# Substitutions in a nanobody directed at a UPF0033 domain

The target is a UPF0033 domain-containing protein from an uncultured archaeon.

Target sequence: MDSSPSLRPDKVVDARGIPCPGPLLRLIDEFKNLAAGDIISVYSTDEGVKVDCRAWARKSGNEFLGDFEREGYYEVAVKKIAGEM

Starting nanobody, numbered sequentially along the chain: QVQLQQSGGGLVQAGGSLRLSCAASGRILSFLPAGWFRQAPGKEREFVGGINILGDSTTYADSVRGRFTISRDDAKATVYLQMNSLKPEDTAVYYCATGFLSGSRLRESSVSIWGQGTQVTVSS

Modelled complex:
């Protein structure tokens, strides 16, 4: 189980086994469908997802909620701030 | 489907300069790490340099350090390679790429998206 009980993602994207930049591209593609306040989590086996998603969230004006190590993969979570619908 | 479109390149005399451009449709490239590789005839493709998503960290191969500069223009979703003080050994097909992993460099094994390639020829 994860150690983040307050994290309840509205969307989960499973990008395990996909090399960079695939996990970030999947996040971006799904992100356009989110409403403000929604949380998306991405699962990835590529360590780069942690740095890339944090940088992307900052650059795009969204909130990076954290990165979490799981059993054999990383989970990163981003909250959508008000923006394009 | 992200596609990378390259421009620039050509023939230049040693000591000269060129700027290569790499753009993606839409604004996606403004949000991706990016880099440049090159391949001379009969040689393996080698890393030239990379830039992170924020544009505040760049890394270069030793053979080009101090002569080449990578930058990004987020408004145009374009990444540039400014090549100064060119030498005949810089002659190669240059490829832009995305696929930057964590740390300070873009690794070829991590690249998922390549540009079509641009020939640069440096005459002595």
């Amino acid at each position: 189980m994860d150690s983040s009980p307050s994290l309840r993602p509205d969307k989960v994207v499973d990008a395990r086994g996909i090399p960079c930049p695939g996990p970030l591209l999947r996040l971006i593609d799904e992100f356009k469908n989110l409403a403000a306040g929604d949380i998306i989590s991405v699962y990835s086996t590529d360590e780069g997802v942690k740095v890339d998603c944090r940088a992307w969230a900052r650059k795009s004006g969204n909130e990076f909620l954290g990165d979490f190590e799981r059993e054999g993969y990383y989970e990163v979570a981003v909250k959508k701030i008000a923006g394009e619908m | 489907q992200v596609q990378l479109q390259q421009s620039g390149g050509g023939l230049v005399q040693a000591g000269g300069s060129l700027r290569l451009s790499c753009a993606a449709s839409g604004r996606i490239l403004s949000f991706l790490p990016a880099g440049w590789f090159r391949q001379a005839p009969g040689k393996e493709r080698e890393f030239v340099g990379g830039i992170n998503i924020l544009g505040d960290s760049t890394t270069y191969a030793d053979s080009v350090r101090g002569r080449f500069t990578i930058s990004r223009d987020d408004a145009k979703a374009t990444v540039y390679l400014q090549m100064n003080s060119l030498k005949p050994e810089d002659t190669a097909v240059y490829y832009c790429a995305t696929g930057f992993l964590s740390g300070s460099r873009l690794r070829e094994s991590s690249v998922s998206i390549w540009g079509q390639g641009t020939q640069v020829t440096v005459s002595s």

Every structure and every effect on binding described here is predicted by computation, not measured.

## CDR1 and CDR3

The first design changes the nanobody's serine 112 to lysine. This CDR3 serine only grazes the target's Pro21. By the model, the variant is less likely to bind, and it cannot be placed reliably on the target. A long, charged side chain may be a poor neighbour for this proline-rich target loop.

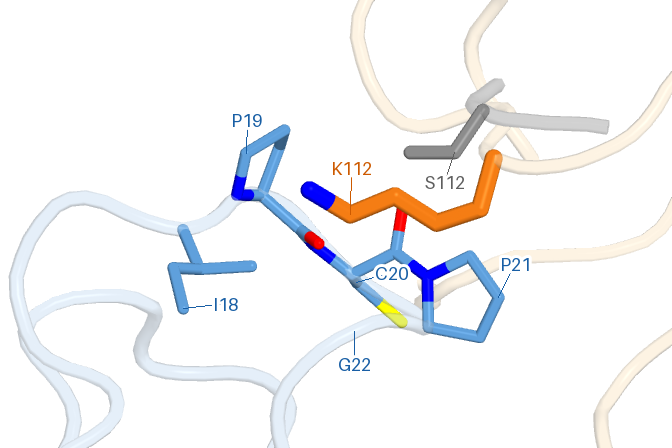
Serine 112 to lysine, laid onto the earlier design's pose beside target residues Ile18 to Gly22, with the old side chain gray, the new one orange and the target blue. Throughout, dashed lines are the polar contacts of just the one model drawn; the description keeps to bonds found in a majority of the models.

The next design combines phenylalanine 31 to leucine, phenylalanine 100 to tyrosine and serine 102 to histidine. Phe31, in CDR1, rests against the target's Trp56, Lys59 and Ser60, while the two CDR3 residues make no lasting contact. Predicted binding becomes less likely, and the pose is uncertain. Losing the aromatic ring beside Trp56 is a plausible cause, though the substitutions are not separated.

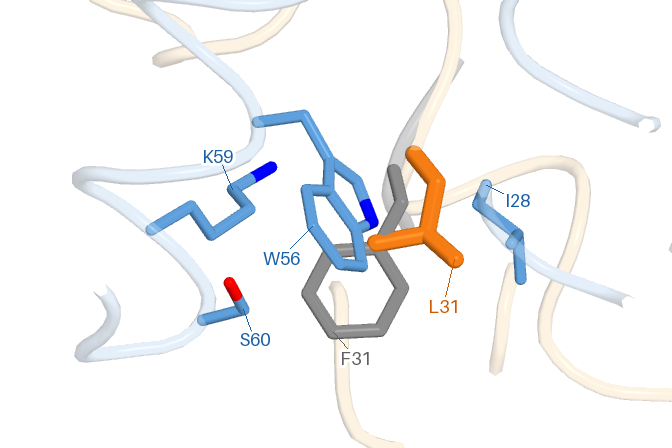
Phenylalanine 31 to leucine, with the target's Ile28, Trp56, Lys59 and Ser60.

Serine 30 to threonine, phenylalanine 31 to tryptophan and serine 112 to asparagine come next. Ser30 forms a backbone hydrogen bond with the target's Lys59, Phe31 lies against Trp56, Lys59 and Ser60, and Ser112 skims Pro21. The model finds this combination far more likely to bind, and it becomes the working design.

Thr30 retains the hydrogen bond, and Trp31 extends the phenylalanine's contacts to the target's Ile28. Asn112 lies against the target's Pro19 and hydrogen-bonds to the backbone of Cys20. Nearby, the nanobody's Leu32 trades Leu24 for Pro21, Leu54 gains Lys59, Phe100 gains Gly48, and Leu101 leaves Cys20. The broader ring and the new polar anchor could both help, but neither can be credited separately.

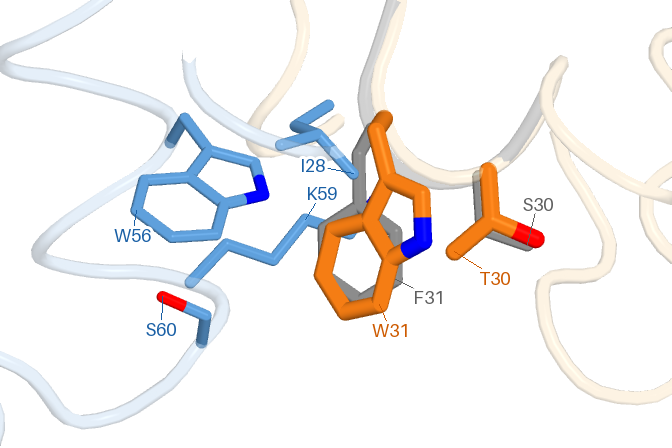
Phenylalanine 31 to tryptophan and serine 30 to threonine, with the target's Ile28, Trp56, Lys59 and Ser60.

Serine 102 to histidine is then made alone, at a CDR3 position with no persistent contact. The modelled likelihood of binding is essentially unchanged, and the serine is kept. The histidine merely brushes the target's Glu47, probably too lightly to matter.

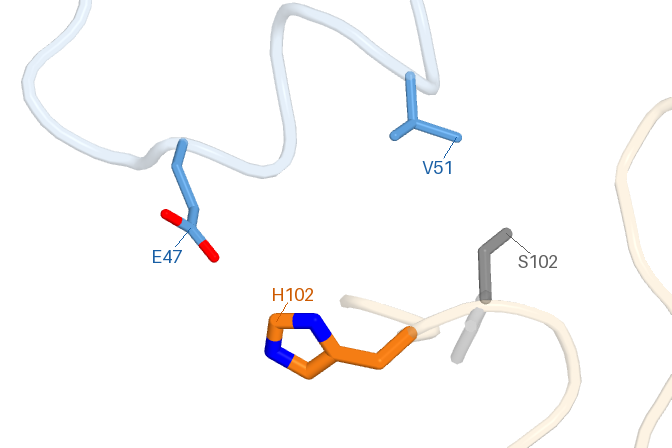
Serine 102 to histidine, near the target's Glu47 and Val51.

## The helical face around the target's Lys59

Another design joins leucine 32 to glutamine with two CDR2 substitutions, isoleucine 53 to phenylalanine and leucine 54 to serine. Leu32 touches the target's Pro21 and Leu25. Ile53 sits against Asp52 and Ala55 and makes a backbone hydrogen bond with Lys59, while Leu54 lies along Arg58 and Lys59. The result is far less likely to bind in the model, which finds no dependable arrangement for the complex. Making two leucines polar while enlarging the isoleucine may disrupt much of the nonpolar contact surface.

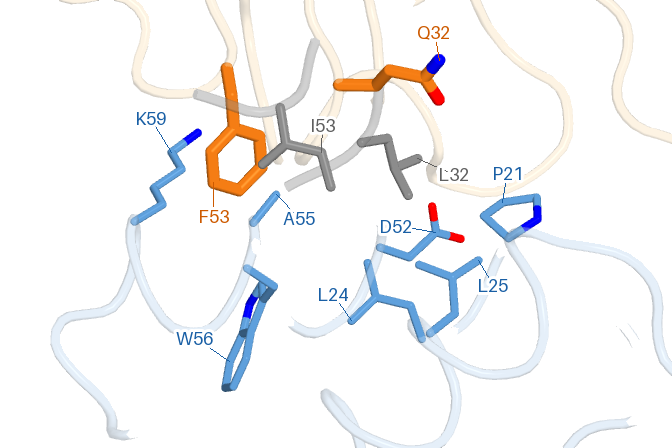
Isoleucine 53 to phenylalanine and leucine 32 to glutamine, among target residues including Pro21, Leu25, Asp52, Ala55 and Lys59.

Isoleucine 53 to leucine alters only the branching of the residue that meets the target's Asp52, Ala55 and Lys59. Binding is predicted to be far less likely, and no clear pose emerges. Since size and hydrophobicity hardly change, the site appears to depend on shape. Isoleucine branches next to the backbone, which may both fit the helix surface and steady the loop for its hydrogen bond.

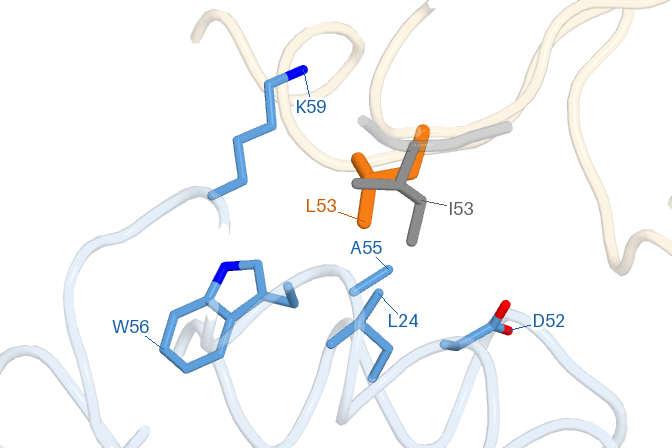
Isoleucine 53 to leucine, with the target's Leu24, Asp52, Ala55, Trp56 and Lys59.

The following design carries leucine 54 to phenylalanine, arginine 105 to phenylalanine and asparagine 112 to aspartate. Leu54 leans on the target's Arg58 and Lys59, Arg105 in CDR3 has no stable partner, and Asn112 engages Pro19 and the Cys20 backbone. By the model, this variant is much less likely to bind, and its position is unresolved. The ring at 54 may fit badly, and aspartate lacks asparagine's ability to donate a side-chain hydrogen bond. Either could contribute.

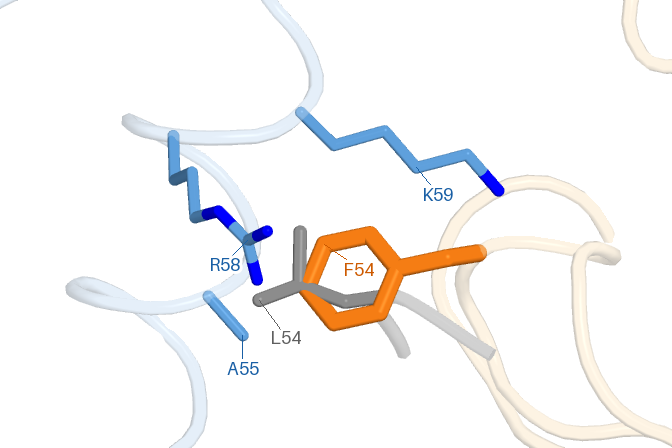
Leucine 54 to phenylalanine, beside the target's Ala55, Arg58 and Lys59.

Isoleucine 53 to threonine is paired with arginine 105 to tyrosine and isoleucine 113 to tyrosine. Ile53 contacts the target's Asp52, Ala55 and Lys59, Ile113 in CDR3 rests on Pro21, and Arg105 holds no regular contact. The computed chance of binding falls steeply, leaving no trustworthy pose. Threonine preserves isoleucine's branch point but is smaller and polar, so branching may not suffice, although the tyrosines could also be responsible.

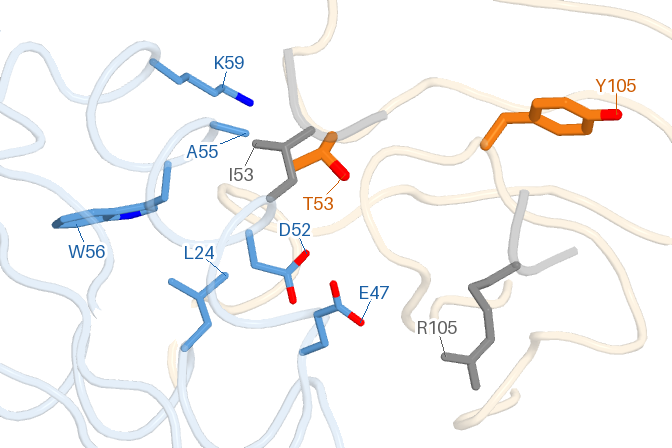
Isoleucine 53 to threonine and arginine 105 to tyrosine, with target residues including Glu47, Asp52, Ala55 and Lys59.

Threonine 30 to aspartate places a negative charge on the CDR1 residue that makes a backbone hydrogen bond with the target's Lys59. The model rates the design far less likely to bind and cannot settle on a complex. The contacts do not explain this, since a backbone bond could survive the change and lysine carries the opposite charge. One possibility is that the nanobody's framework Asp74, already in a salt bridge with Lys59, leaves little use for another acid.

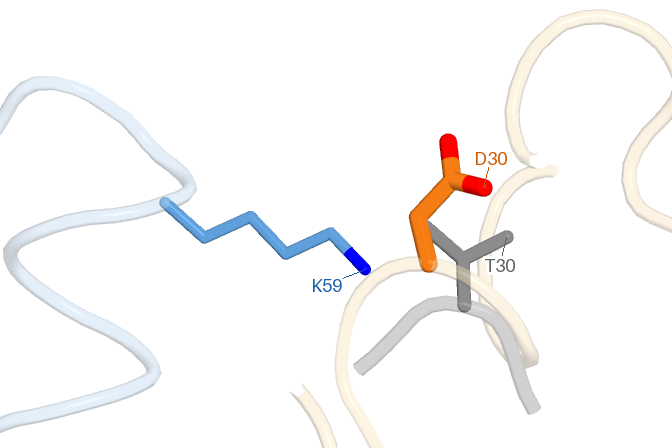
Threonine 30 to aspartate, next to the target's Lys59.

## The target's Asp46 loop and the adjoining helix

Phenylalanine 100 to asparagine replaces a CDR3 ring that lies against the target's Gly48. This design is far more likely to bind, by the model, and takes over as the working design. Asn100 forms a hydrogen bond with the target's Asp46. A compact amide probably suits this acidic patch better than a hydrophobic ring because it offers the carboxylate a polar partner.

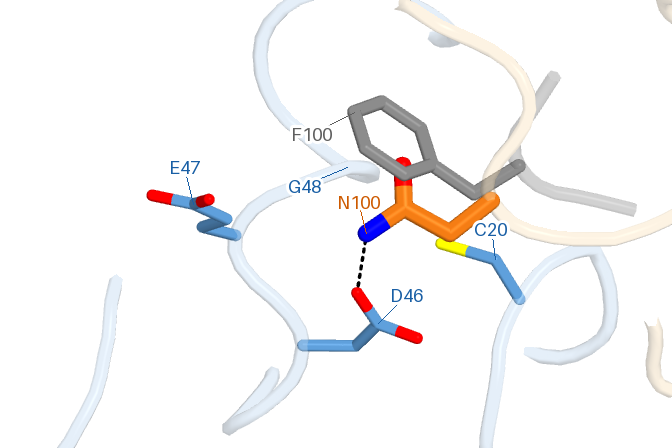
Phenylalanine 100 to asparagine, with the target's Cys20, Asp46, Glu47 and Gly48.

Threonine 30 to phenylalanine, leucine 54 to isoleucine and asparagine 100 to lysine are introduced together. The outgoing residues supply the backbone bond with the target's Lys59, the contact with Arg58 and Lys59, and the hydrogen bond to Asp46, respectively. Modelled binding is much less likely. Yet Phe30 keeps the backbone bond and leans on Lys59, Ile54 adds Ala55, and Lys100 touches Gly48 and forms a salt bridge with Asp46. These apparently favorable contacts do not account for the decline.

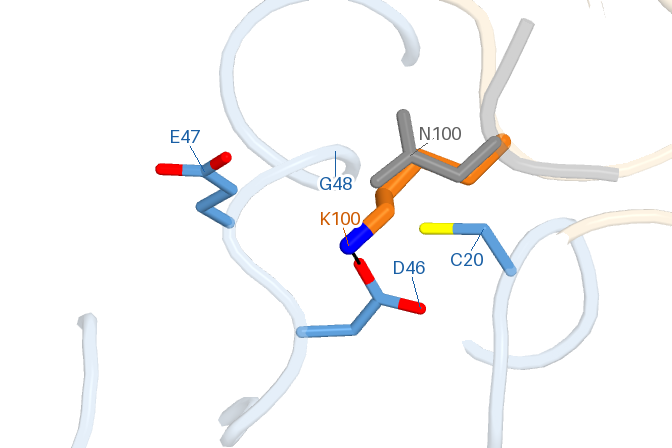
Asparagine 100 to lysine, with the target's Cys20, Asp46, Glu47 and Gly48.

Leucine 54 to phenylalanine is now made by itself, where the leucine meets the target's Arg58 and Lys59. The prediction makes binding far less likely. The ring touches the same residues, but the nanobody's Ile53 gives up Asp52 and presses on Lys59, and Asn100 loses its bond to Asp46. The extra bulk seems to shift the nanobody enough to disturb contacts beyond CDR2.

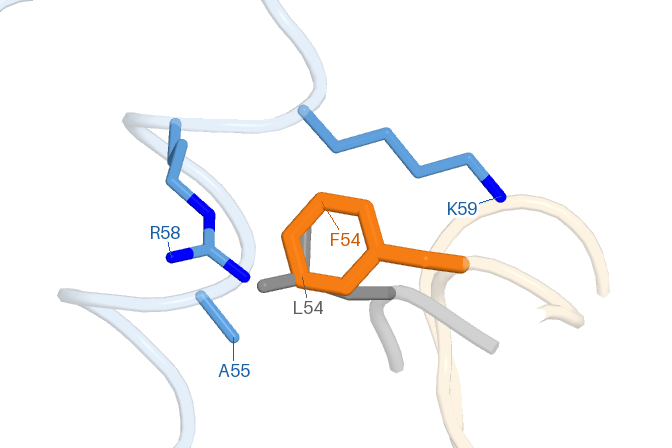
Leucine 54 to phenylalanine, shown with the target's Ala55, Arg58 and Lys59.

Asparagine 100 to leucine exchanges the hydrogen-bond partner of the target's Asp46 for a nonpolar residue of similar size. According to the model, this design is far less likely to bind. Leu100 makes only a glancing contact with the target's Asp52, and the bond to Asp46 is gone. The advantage of asparagine over phenylalanine therefore appears to involve polarity and not simply smaller size.

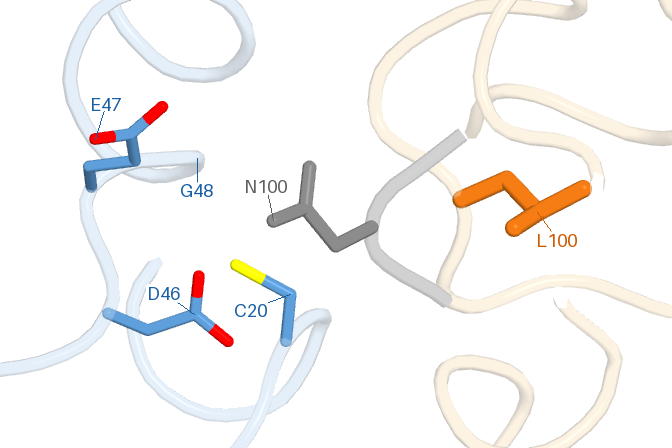
Asparagine 100 to leucine, near the target's Cys20, Asp46, Glu47 and Gly48.

## Contacts across the three loops

A further design combines tryptophan 31 to phenylalanine, glycine 99 to serine and asparagine 112 to lysine. Trp31 spans the target's Ile28, Trp56, Lys59 and Ser60. In CDR3, Gly99 lightly touches Cys20 and Pro21, and Asn112 holds Pro19 and the Cys20 backbone. The predicted likelihood of binding drops sharply, and the placement becomes unreliable. The smaller ring and the lysine undo features of the first working design to surpass the start, and serine may crowd the target loop, but their separate effects are unknown.

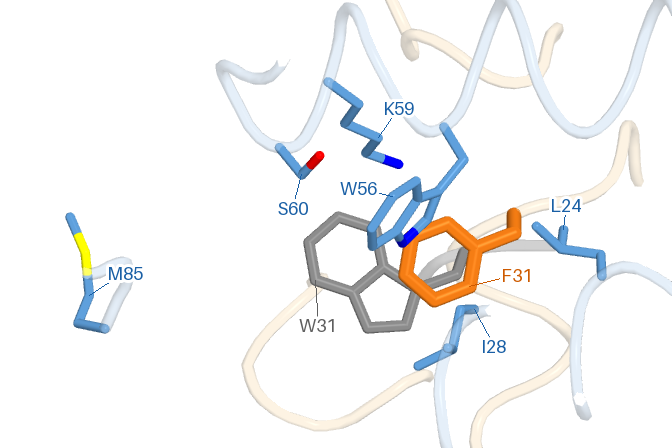
Tryptophan 31 to phenylalanine, with target residues including Ile28, Trp56, Lys59 and Ser60.

Leucine 54 to isoleucine, made alone, reshapes the side chain lying along the target's Arg58 and Lys59. The variant is about as likely to bind as the working design, by the model, so leucine stays. Ile54 keeps both contacts and also reaches Ala55. This position seems to accept either aliphatic isomer, which suggests that the earlier decline involving Ile54 owed more to Phe30, Lys100 or the combination.

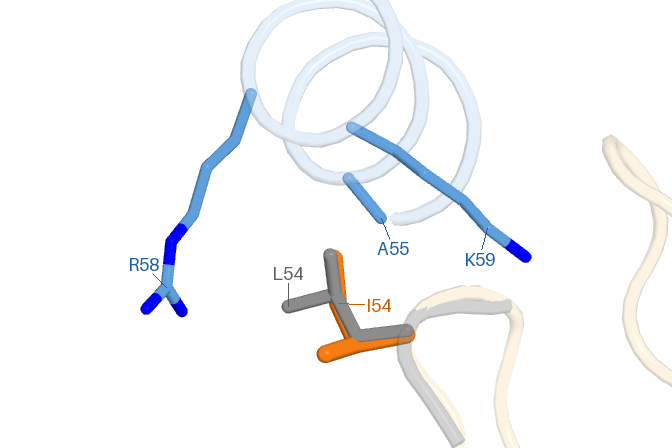
Leucine 54 to isoleucine, with the target's Ala55, Arg58 and Lys59.

Isoleucine 53 to tyrosine is combined with leucine 54 to isoleucine and serine 102 to threonine. Ile53 contacts the target's Asp52, Ala55 and Lys59, Leu54 meets Arg58 and Lys59, and Ser102 now rests against Val51. The model judges binding far less likely and yields no convincing complex. Because Ile54 is tolerated alone and position 53 does not accept even leucine, the bulky tyrosine is the leading suspect, though Thr102 is not excluded.

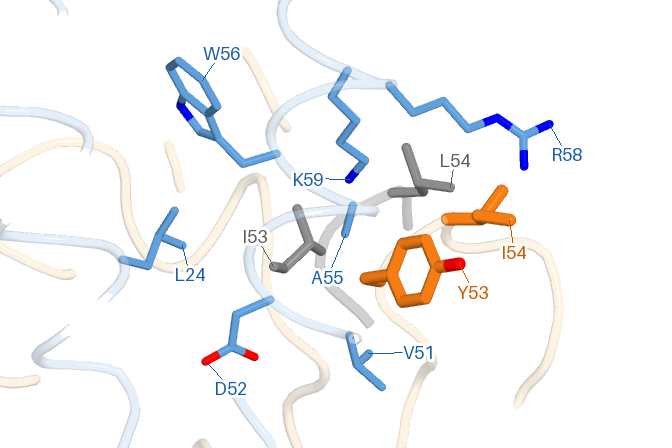
Isoleucine 53 to tyrosine and leucine 54 to isoleucine, with target residues including Asp52, Ala55, Arg58 and Lys59.

The next substitutions are isoleucine 28 to methionine, tryptophan 31 to glutamine and leucine 54 to glutamate. The nanobody's Ile28, in CDR1, touches the target's Leu25. Trp31 covers the target's Ile28, Trp56, Lys59 and Ser60, and Leu54 lies along Arg58 and Lys59. Together they leave the design much less likely to bind in the model.

Met28 makes no sustained contact, and Gln31 retains only the target's Ile28 and Trp56. Glu54 touches Ala55 and forms a salt bridge with Arg58, while the nanobody's Arg27 and Arg105 pair with the target's Asp29 and Glu47, respectively. These exposed charge pairs apparently fail to compensate for the lost nonpolar packing.

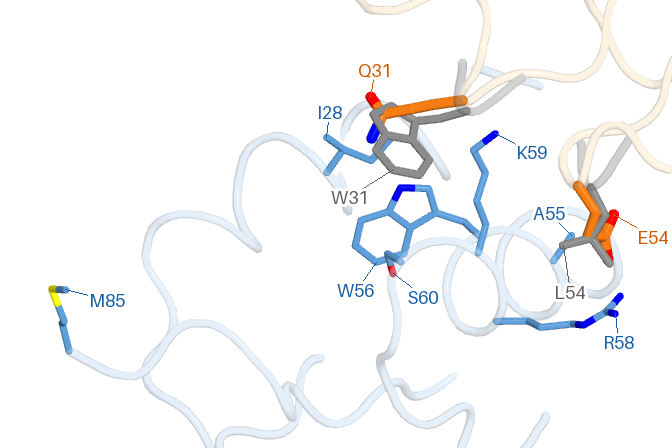
Tryptophan 31 to glutamine and leucine 54 to glutamate, with target residues including Ile28, Trp56, Arg58 and Lys59.

Asparagine 100 to lysine is also made alone, replacing the residue hydrogen-bonded to the target's Asp46. By the model, the design is less likely to bind, though the loss is smaller than with leucine. Lys100 forms salt bridges with the target's Asp46 and Glu47. Its charge complements the patch, but ordering and desolvating a long side chain may cost more than those interactions return.

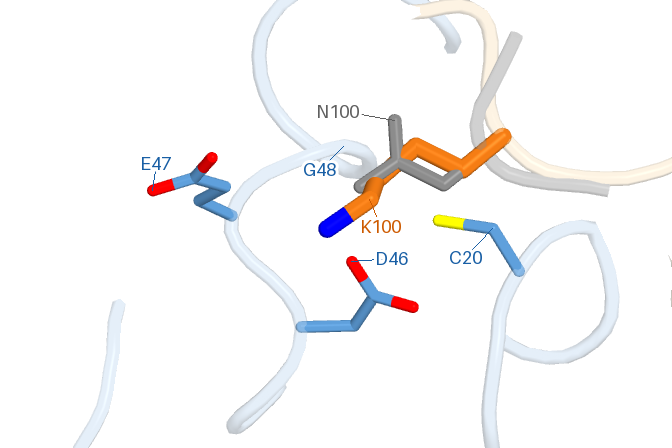
Asparagine 100 to lysine as a single substitution, beside the target's Cys20, Asp46, Glu47 and Gly48.

## What the target wants from a binder

The best design carries serine 30 to threonine, phenylalanine 31 to tryptophan, phenylalanine 100 to asparagine and serine 112 to asparagine. By the model, it is far more likely to bind than the starting nanobody, and its interface is predicted with confidence.

Final sequence: QVQLQQSGGGLVQAGGSLRLSCAASGRILTWLPAGWFRQAPGKEREFVGGINILGDSTTYADSVRGRFTISRDDAKATVYLQMNSLKPEDTAVYYCATGNLSGSRLRESSVNIWGQGTQVTVSS

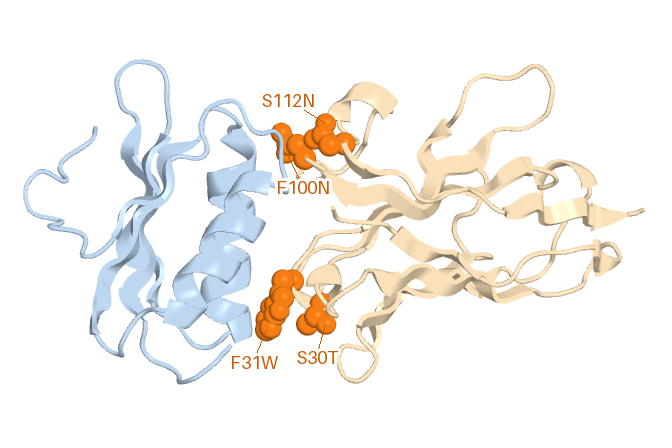
The whole final complex, with the target pale blue, the nanobody pale orange and the side chains that differ from the start as orange spheres.

On the target's helices, the predictions favor closely fitted hydrophobic side chains. These are a broad tryptophan at nanobody position 31 against Trp56, isoleucine at 53 against Asp52 and Ala55, and leucine or isoleucine at 54 along Arg58 and Lys59. The nanobody's Ile28 and Leu32 cover the target's Leu25, while Thr30, Ile53 and Asp74 hold its Lys59 through backbone hydrogen bonds and a salt bridge.

At the target's loops, the predictions favor short, neutral hydrogen-bonding residues. Asn100 pairs with Asp46, and Asn112 with the Cys20 backbone, beside the Pro21 contacts made by the nanobody's Leu32, Thr98 and Ile113. The evidence for Asn100 is the most direct, since Thr30, Trp31 and Asn112 arrive together.

The predictions argue against replacing the nanobody's Ile53, even with leucine, and against phenylalanine at 54, aspartate at 30, lysine at 112, and a hydrophobic residue or lysine at 100. On this surface, they favor preserving shape and specific hydrogen bonds over adding salt bridges.